# Antibody swaps against peptidoglycan-recognition protein SB2

The target is the N-acetylmuramoyl-L-alanine amidase domain of peptidoglycan-recognition protein SB2 from Drosophila simulans.

Target sequence, whose residues carry no prefix: PVRLIIIHHTVTAPCFNPHQCQLVLRQIRADHMRRKFRDIGYNFLIGGDGRIYEGLGFGIRGEHAPRYNSQSIGIAFIGNFQTGLPPSQMLQAARTLIQIAVQRRQVSPNYSLVGHCQTKATACPG

Starting antibody Fv, with heavy (H:) and light (L:) chains each numbered sequentially: VH: QVQLVQSGAEVKKPGASVKVSCKASGYTFTSYPINWMRQAPGQGLEWMGWINLKINFTTYADKFQGRVTFTLDTSISTAYMELSRLRSDDTAVYYCAREVFLEEQDASYFDIWGQGTLVTVSS VL: DVVMTQSPLSLPVTLGQPASISCRSSQSLVYSGGNNLLHWYLQKPGQSPQLLIYLASNRASGVPDRFSGSGSGTDFTLKISRVEAEDVGVYYCMQILDSPATFGQGTKLEIK

Backbone model:
């Protein structure tokens, strides 16, 4: 099990139903493949509809945070949340996903939860 | 000027512990991870682990898990590596190094190394 | 773990002649944007390692232009166009794609 959960936001248009969110996932995957990733870089994504969408899933090393990918699960909120928190349904979905990950022994019960900017060597707002 | 200055050489008996200090100056200590390496006499470099000060996240190389501890005193910009239950094959020069992240390239490397601390373990 | 294999392990060279050191990784070091996350260090006698080349081909600040790096994927080369006395030491390739960081065995460059 990994000891780190890294929270991202995609800085993309939001989505509010499964149809929209699957389209956004395809767009994100395409963008990441242009950047030479093997697939979408996040393990899971959370839509504005409060649903959990599978990126790479459990058990596959992500490409979302250099130096941390093998020791972490990357969870991305779909949308732009640089200045504000995601809506409560998205936050609840994240909590639920983390509970599932711990129950399935994919994440250690004593995990650390951090934002992506906190993993970098530079100063980090918020 | 960016520097990492390590504590002086130590002679220890098997079974003891050693604590090596690494004092940083010339930069914002908490903004850059510290990596620890060692080099046995006549041998190559071996990574021991790292600590990311911003998120207080530490990883130890499997070989050292259970015997090594990294700690910090941010008030004096100093990182510490403590290795316990020393054996004669722990005789080595121990290095700390600052890790720099290149944001546009998503890449890291070690830009500044301490001068090294010789730890001799002899029976 | 990514295994880094250098050759040769010992490299005697006549002053003024070129030198070449090979490094192979057990898996591709290509990452985001096509960058090769392979770095070269020199450890001069009695000193700590110092960065020479980062991202396979970029010279670190203050490194003379007689040093160059090349390669991609799993095969990398460090070249010195004309060896000088100050180039004596042990050269290491290193990757830090993820944890753990790993080094090649080292190549000891000596003047004949």
């Amino acid at each position: 099990p990994v000891r780190l959960i890294i929270i991202h936001h995609t800085v993309t248009a939001p989505c509010f139903n499964p149809h929209q969110c699957q389209l956004v996932l395809r767009q994100i995957r395409a963008d990441h493949m242009r950047r030479k990733f093997r697939d979408i870089g996040y393990n899971f994504l959370i839509g504005g509809d409060g649903r959990i969408y599978e990126g790479l899933g459990f058990g596959i090393r992500g490409e979302h945070a250099p130096r941390y990918n093998s020791q972490s699960i990357g969870i991305a909120f779909i949308g732009n949340f640089q200045t504000g928190l995601p809506p409560s349904q998205m936050l609840q979905a994240a909590r639920t996903l983390i509970q599932i990950a711990v129950q399935r022994r994919q994440v250690s019960p004593n995990y650390s939860l951090v934002g992506h900017c906190q993993t970098k060597a530079t100063a980090c707002p918020g | 000027q960016v520097q990492l200055v390590q504590s002086g050489a130590e002679v220890k008996k098997p079974g003891a512990s050693v604590k090596v200090s690494c004092k940083a100056s010339g930069y914002t200590f908490t903004s850059y991870p510290i990596n620890w390496m060692r080099q046995a006499p006549g041998q190559g470099l071996e990574w021991m682990g790292w600590i990311n000060l911003k998120i207080n996240f530490t990883t130890y190389a499997d070989k050292f898990q259970g015997r090594v501890t990294f700690t910090l005193d941010t008030s004096i910009s100093t990182a510490y590596m403590e290795l316990s239950r020393l054996r004669s094959d722990d005789t080595a020069v121990y290095y700390c190094a600052r890790e720099v992240f290149l944001e546009e390239q998503d890449a890291s490397y070690f830009d500044i190394w301490g001068q090294g601390t010789l730890v001799t373990v002899s029976s | 773990d990514v295994v880094m294999t250098q050759s040769p392990l010992s490299l005697p060279v006549t002053l003024g002649q070129p030198a070449s050191i090979s490094c192979r990784s057990s898996q591709s070091l290509v990452y985001s944007g096509g960058n090769n996350l392979l770095h070269w260090y020199l450890q001069k006698p009695g000193q700590s390692p110092q960065l020479l080349i980062y991202l396979a081909s970029n010279r670190a600040s203050g490194v003379p232009d007689r040093f160059s790096g090349s390669g991609s994927g799993t095969d990398f080369t460090l070249k010195i166009s004309r060896v000088e006395a100050e180039d004596v030491g042990v050269y290491y390739c290193m990757q830090i794609l993820d944890s753990p960081a790993t080094f090649g065995q080292g190549t000891k460059l000596e003047i004949k």

All structures and binding outcomes here come from computational prediction, and none is measured.

## Round 1: L:Pro100Thr

It seems that L:Pro100Thr, when placed in the starting design, is slightly favorable to predicted binding. In CDR-L3, proline has no lasting target contact, and threonine only grazes Arg67. Nearby, however, the backbones of L:Asp98 and L:Ser99 gain hydrogen bonds to Arg67, although L:Asp98 loses its salt bridge with Arg61. Removing the rigid proline may let the loop settle around Arg67. This variant becomes the template, the best design so far, on which further swaps are made.

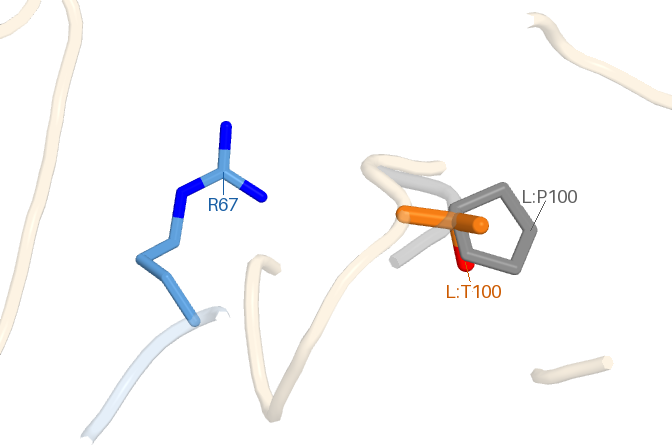
L:Pro100Thr beside target Arg67, with the old side chain gray, the new one orange and the target blue. In every panel, a dashed line is a polar contact in that particular model; a bond that most other predictions lack is treated as absent in the text.

## Round 2: H:Glu103Gly

The H:Glu103Gly variant's predicted engagement with the target likely remains steady. The CDR-H3 glutamate forms a salt bridge with Lys120, which glycine hardly reaches. The backbone of H:Glu104 picks up a hydrogen bond to that lysine, perhaps offsetting the loss. The template keeps glutamate.

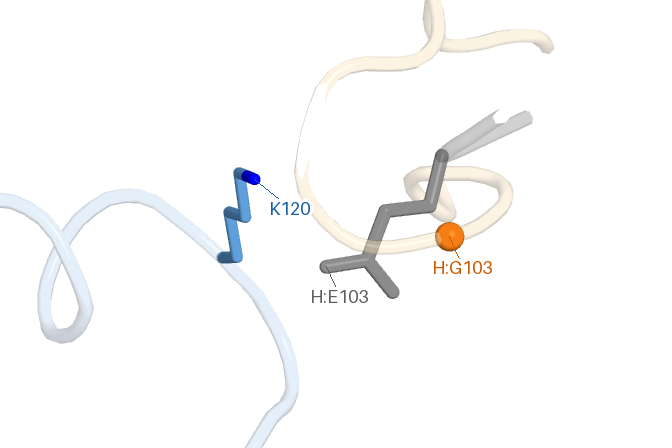
H:Glu103Gly beside target Lys120.

## Round 3: H:Tyr32Ser/H:Pro33Phe

The H:Tyr32Ser/H:Pro33Phe variant is predicted to bind the target worse. In CDR-H1, tyrosine has no persistent contact and proline only brushes Ala121. Afterward, serine brushes Ala121 and phenylalanine rests against Lys120 and Ala121. Meanwhile H:Ile55 loses contact with Tyr68, and H:Phe57 with Gln71. The new ring may gain its place at the expense of CDR-H2, though neither swap is tested alone. Both are dropped.

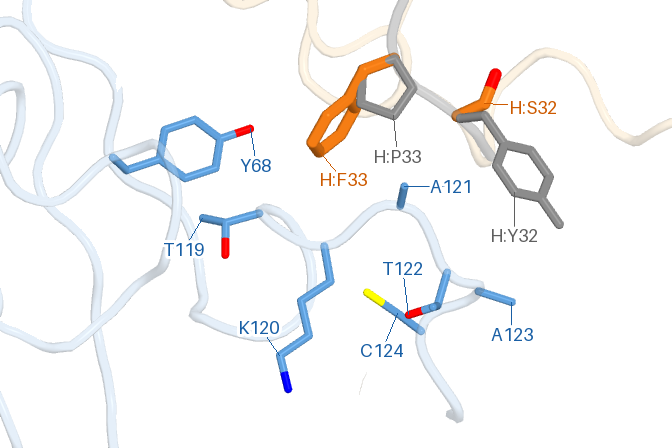
H:Tyr32Ser/H:Pro33Phe with target Tyr68 and Thr119 through Cys124.

## Round 4: H:Phe101Tyr

It seems that H:Phe101Tyr, when placed in the template, is inconsequential for predicted binding. Either ring at this CDR-H3 position lies against Pro66 and Lys120. Tyrosine also reaches Ala121 and Thr122, and its backbone hydrogen-bonds to that of Ala121, while H:Phe57 loses contact with Gln71. The wider local contact brings no net gain, and the template is unchanged.

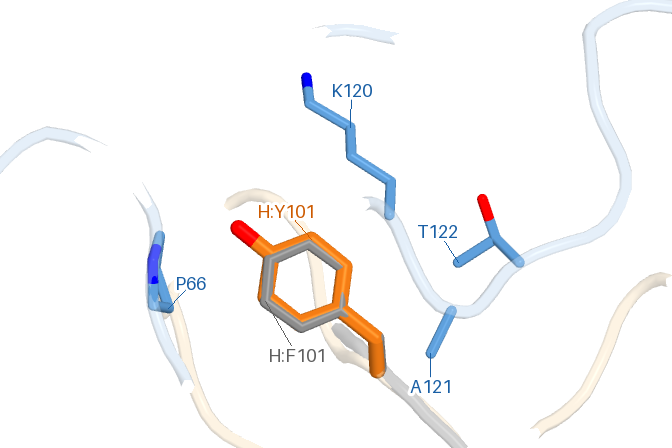
H:Phe101Tyr with target Pro66, Lys120, Ala121 and Thr122.

## Round 5: H:Tyr32His/H:Trp50Gly/L:Tyr31Ser/L:Asp98Ser

With H:Tyr32His/H:Trp50Gly/L:Tyr31Ser/L:Asp98Ser, predicted engagement likely fades sharply. The complex cannot be modelled reliably, so we have only the old contacts to consider.

H:Tyr32 has no stable contact, but H:Trp50 in CDR-H2 lies against Arg67 and Tyr68. L:Tyr31 in CDR-L1 touches Pro66 and hydrogen-bonds to Asn69, and L:Asp98 bonds to Arg67, Asn69 and Ser70. Shrinking these three side chains plausibly removes much of the support for a single target loop, though we cannot apportion the blame. The template stands.

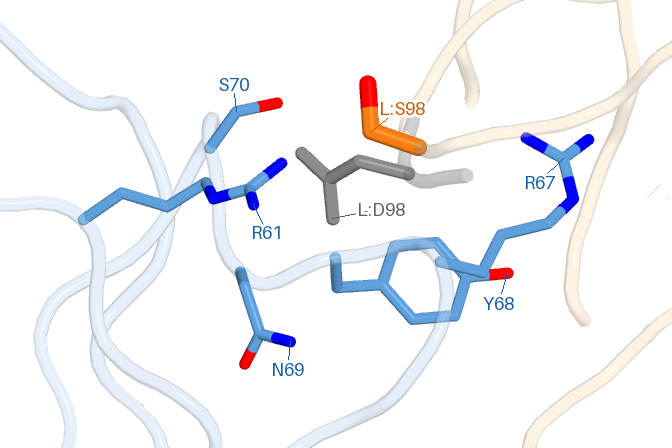
L:Asp98Ser with target Arg61 and Arg67 through Ser70.

## Round 6: H:Pro33Thr/L:Gly33Tyr/L:Ser99Ala

The H:Pro33Thr/L:Gly33Tyr/L:Ser99Ala variant is expected to bind the target slightly better. In CDR-L1, L:Tyr33 keeps glycine's backbone bond to Arg35 and adds packing and further hydrogen bonding there. Tyrosine suits arginine because it offers both a flat ring and a polar group. H:Asp106 also gains a salt bridge with Arg35.

L:Ala99 gives up serine's hydrogen bond to Ser70 and nestles against Gln71, keeping the backbone bond to Arg67. H:Thr33 loses proline's faint touch on Ala121. The fuller hold on Arg35 may explain the gain, but no swap is isolated. All three enter the template.

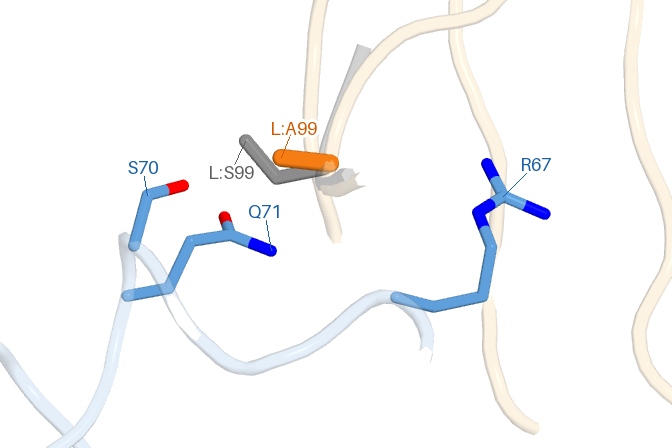
L:Ser99Ala with target Arg67, Ser70 and Gln71.

## Round 7: H:Phe57Glu/H:Thr58Tyr/L:Ser32Leu

It seems that H:Phe57Glu/H:Thr58Tyr/L:Ser32Leu, when placed in the template, is strongly unfavorable to predicted binding. No trustworthy arrangement of the complex emerges. In the template's CDR-H2, H:Phe57 sits against Arg3, Leu4, Tyr68 and Gln71, and the H:Thr58 backbone bonds to Arg3. In CDR-L1, L:Ser32 bonds to Arg35 and touches Phe37.

Glutamate would put a charge on a partly hydrophobic patch, tyrosine adds bulk, and leucine lacks serine's hydroxyl. Any of these could contribute, and none is kept.

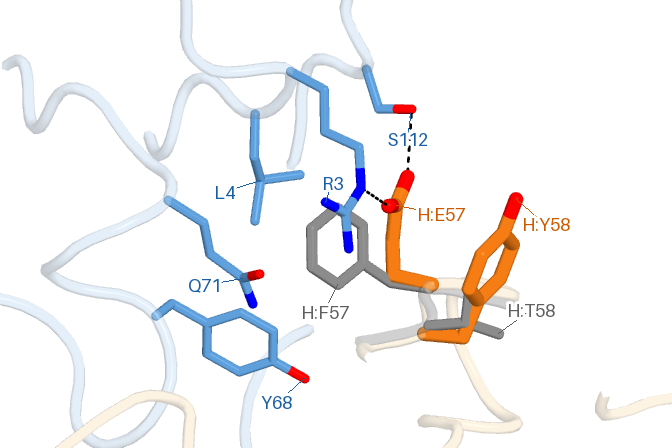
H:Phe57Glu/H:Thr58Tyr with target Arg3, Leu4, Tyr68, Gln71 and Ser112.

## Round 8: H:Lys54Arg/H:Phe101Tyr/H:Ser108Asn/L:Ile96Met

With H:Lys54Arg/H:Phe101Tyr/H:Ser108Asn/L:Ile96Met, modelled engagement likely intensifies. In CDR-H2, lysine touches Gln118 and bonds to the Lys120 backbone. Arginine, whose broad tip can donate hydrogen bonds in several directions, also reaches the backbones of Cys117 and Thr122 and touches Cys124.

H:Tyr101 trades contact with Pro66 for packing and a backbone bond at Ala121. In CDR-H3, H:Asn108 meets Arg67 more fully than serine does, while L:Met96 in CDR-L3 preserves isoleucine's contact with it. Bonding along the target backbone may underlie the gain, but the credit belongs to the group, which joins the template.

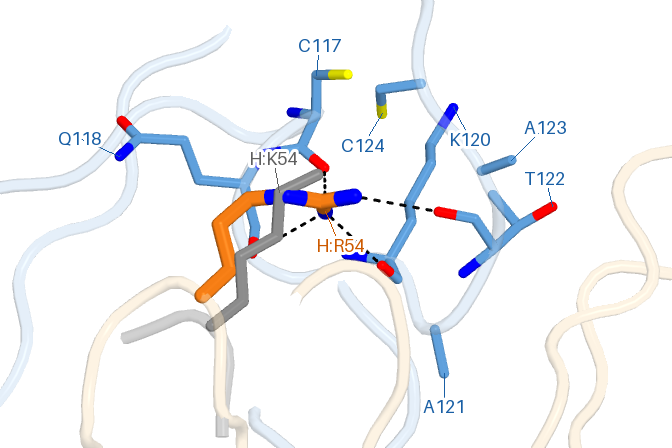
H:Lys54Arg with target Cys117, Gln118 and Lys120 through Cys124.

## Round 9: H:Ser31Asp/H:Val100Thr

The H:Ser31Asp/H:Val100Thr variant is predicted to bind the target slightly better. In CDR-H1, aspartate retains serine's backbone bond to Thr122 and also leans against that residue. In CDR-H3, threonine only skims Ala121, as valine does. H:Tyr32 loses contact with Thr122, and H:Arg54 with Cys124, so the contacts do not clearly explain the gain. Both swaps are carried forward.

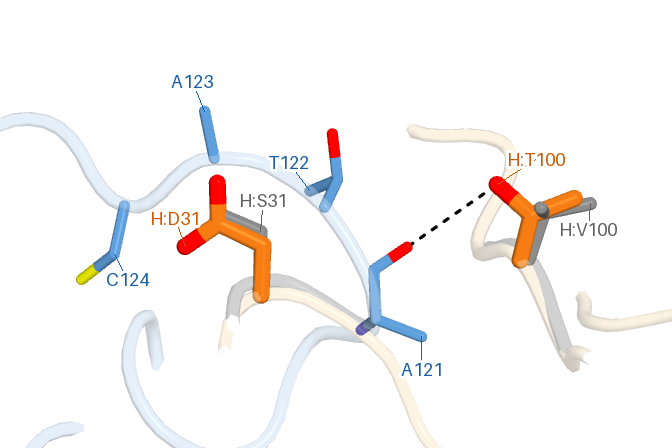
H:Ser31Asp/H:Val100Thr with target Ala121 through Cys124.

## Round 10: H:Asp31Ser/H:Thr100Ile/H:Tyr101Phe/L:Ala99Ser

It seems that H:Asp31Ser/H:Thr100Ile/H:Tyr101Phe/L:Ala99Ser is highly unfavorable to predicted binding. H:Ser31 loses the backbone bond to Thr122, and H:Phe101 the one to Ala121. The salt bridge from H:Asp106 to Arg35 also disappears, although L:Ser99 adds a bond to Ser70.

Three swaps restore residues that earlier templates tolerate. Only H:Ile100 is new, and like threonine it scarcely meets Ala121. Its bulk, or the combination, may pull the heavy-chain loops out of register with the target backbone. The template is retained.

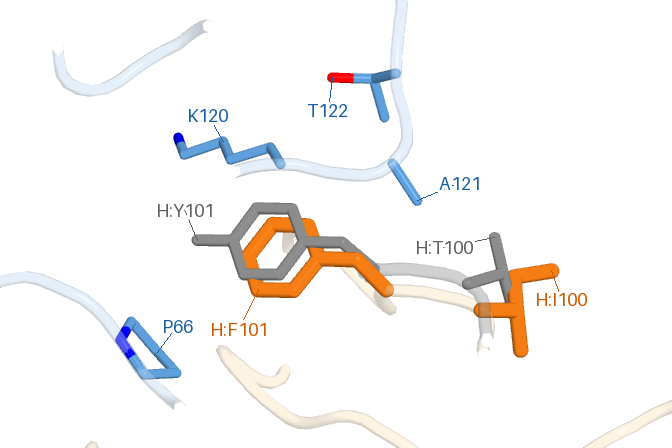
H:Thr100Ile/H:Tyr101Phe with target Pro66 and Lys120 through Thr122.

## Round 11: H:Asp31Met/H:Phe57Tyr/L:Ser32Lys/L:Met96Glu

With H:Asp31Met/H:Phe57Tyr/L:Ser32Lys/L:Met96Glu, computed engagement likely fades greatly. H:Met31 touches Thr122 but loses the backbone bond. L:Lys32 exchanges serine's bond to Arg35 for a backbone bond to Glu63, and H:Asp106 switches its salt bridge from Arg35 to Lys120. Lysine's positive charge may be unwelcome near Arg35.

H:Tyr57 gains a hydrogen bond to Gln71 and L:Glu96 a salt bridge with Arg67, yet these attractive contacts do not rescue the combination. All four swaps are discarded.

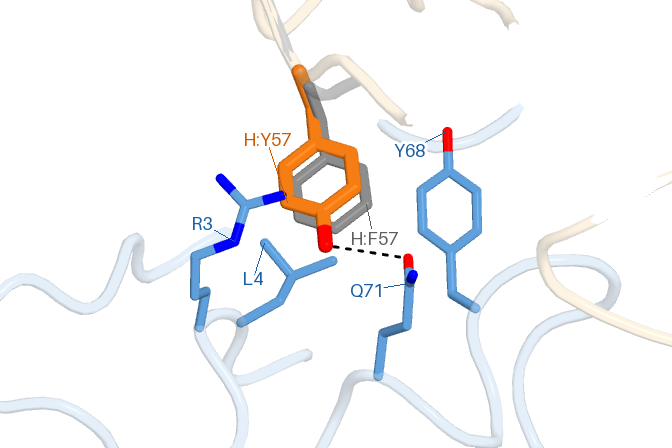
H:Phe57Tyr with target Arg3, Leu4, Tyr68 and Gln71.

## Round 12: H:Asn56Arg/L:Ala101Ser

The H:Asn56Arg/L:Ala101Ser variant is expected to bind the target a little better. In CDR-L3, alanine only grazes Arg67, whereas serine's small hydroxyl can accept a hydrogen bond from it. H:Asn35 and the L:Thr100 backbone gain bonds to Arg67 too. Neither H:Asn56 nor H:Arg56 in CDR-H2 makes a lasting contact, so serine's new bond is the more visible, though unproven, explanation. Both swaps join the template.

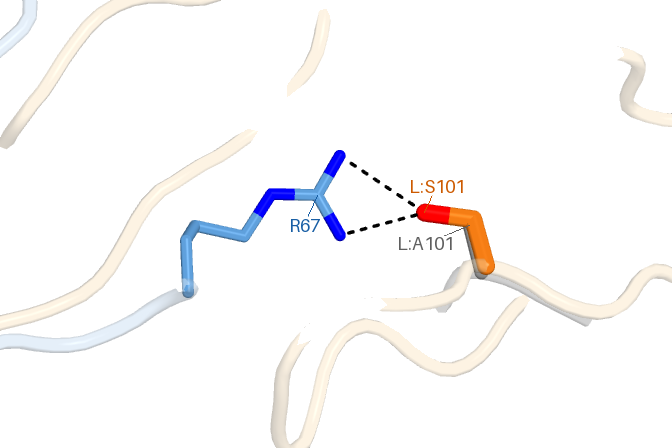
L:Ala101Ser beside target Arg67.

## Round 13: H:Arg54Lys/L:Ala99Ser

It seems that H:Arg54Lys/L:Ala99Ser, when placed in the template, is inconsequential for predicted binding. Lysine loses arginine's bond to the Gln118 backbone but keeps those to Cys117, Lys120 and Thr122. Serine, like alanine, bonds through its backbone to Arg67 and touches Gln71. These conservative swaps appear to preserve what matters, and the template stays as it is.

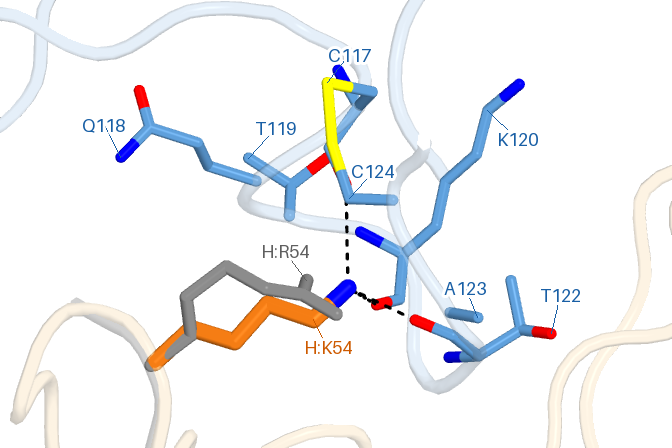
H:Arg54Lys with target Cys117 through Lys120 and Thr122 through Cys124.

## Round 14: H:Arg54Lys/H:Tyr101Phe

The H:Arg54Lys/H:Tyr101Phe variant's predicted engagement likely remains steady. Lysine again keeps most of arginine's bonds, and phenylalanine holds both the packing and the backbone bond at Ala121. That bond therefore needs no tyrosine hydroxyl, which suggests that phenylalanine alone does not explain round 10. Undoing these two swaps at no clear cost also cautions against crediting them for round 8. The template is unchanged.

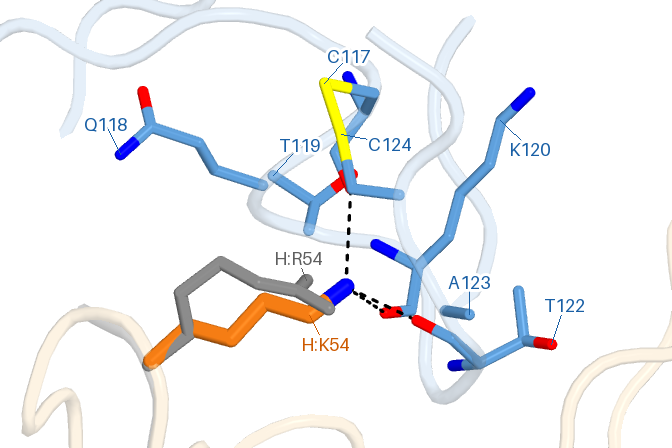
H:Arg54Lys among target residues including Cys117, Gln118, Lys120 and Thr122.

## Round 15: H:Asp31Leu/L:Ala99Asp

The H:Asp31Leu/L:Ala99Asp variant is predicted to bind the target worse. Leucine keeps the backbone bond to Thr122 and the contact with Ala123, but no longer rests against Thr122. L:Asp99 still touches Gln71 but loses the backbone bond to Arg67. H:Asn52 and H:Arg54 also shed bonds to the target backbone. Either the hydrophobic leucine or a new charge beside L:Asp98 may disturb the fit. Neither is kept.

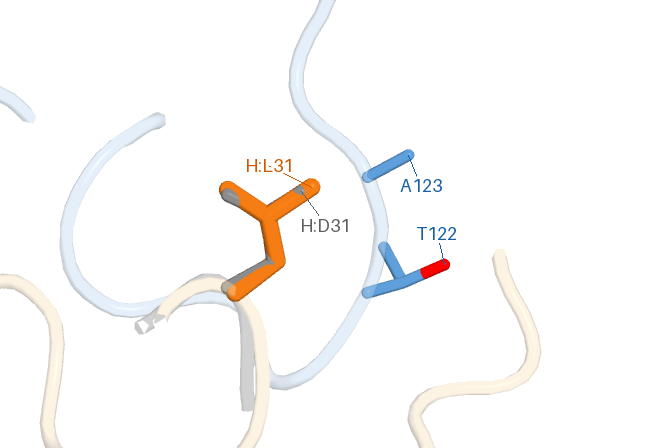
H:Asp31Leu with target Thr122 and Ala123.

## The final design

The best design overall is the template from round 12. Its predicted binding is far better than that of the start, with moderate confidence in the modelled interface. It carries H:Ser31Asp/H:Pro33Thr/H:Lys54Arg/H:Asn56Arg/H:Val100Thr/H:Phe101Tyr/H:Ser108Asn and L:Gly33Tyr/L:Ile96Met/L:Ser99Ala/L:Pro100Thr/L:Ala101Ser.

Final sequence: VH: QVQLVQSGAEVKKPGASVKVSCKASGYTFTDYTINWMRQAPGQGLEWMGWINLRIRFTTYADKFQGRVTFTLDTSISTAYMELSRLRSDDTAVYYCARETYLEEQDANYFDIWGQGTLVTVSS VL: DVVMTQSPLSLPVTLGQPASISCRSSQSLVYSYGNNLLHWYLQKPGQSPQLLIYLASNRASGVPDRFSGSGSGTDFTLKISRVEAEDVGVYYCMQMLDATSTFGQGTKLEIK

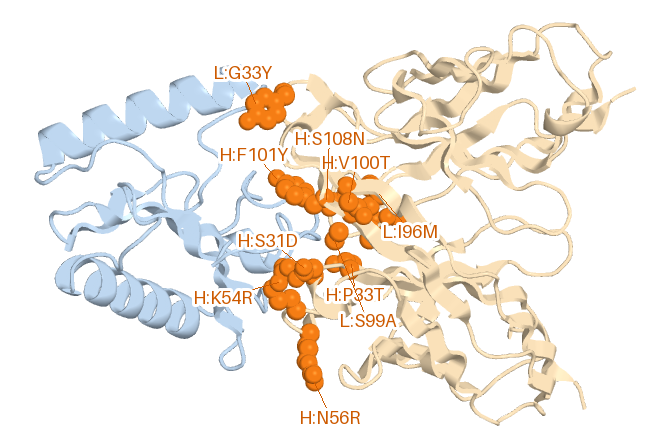
The final complex, with the target pale blue, the binder pale orange and side chains that differ from the start as orange spheres.

## What this target wants

The predictions favor surrounding the target loop from Pro66 to Gln71, especially Arg67. Aromatic rings at H:Trp50, H:Phe57 and L:Tyr31 supply packing, and acidic H:Glu99 and L:Asp98 supply salt bridges. Small, uncharged residues at L:99 through L:101 provide hydrogen bonds, with threonine slightly preferred to proline at L:100.

Along target Cys117 to Thr122, they favor bonds to the backbone, made with arginine or lysine at H:54, tyrosine or phenylalanine at H:101, and a small polar residue such as aspartate at H:31. At target Arg35, the favored arrangement combines L:Ser32, L:Tyr33 and acidic H:Asp106.

The warnings all come from combined swaps and are therefore tentative. The predictions disfavor stripping the central aromatic rings, placing bulky hydrophobic residues at H:31, H:33 or H:100, enlarging L:Ser32, and introducing acids at H:57, L:96 or L:99. They favor new contacts that leave the backbone hydrogen bonds intact.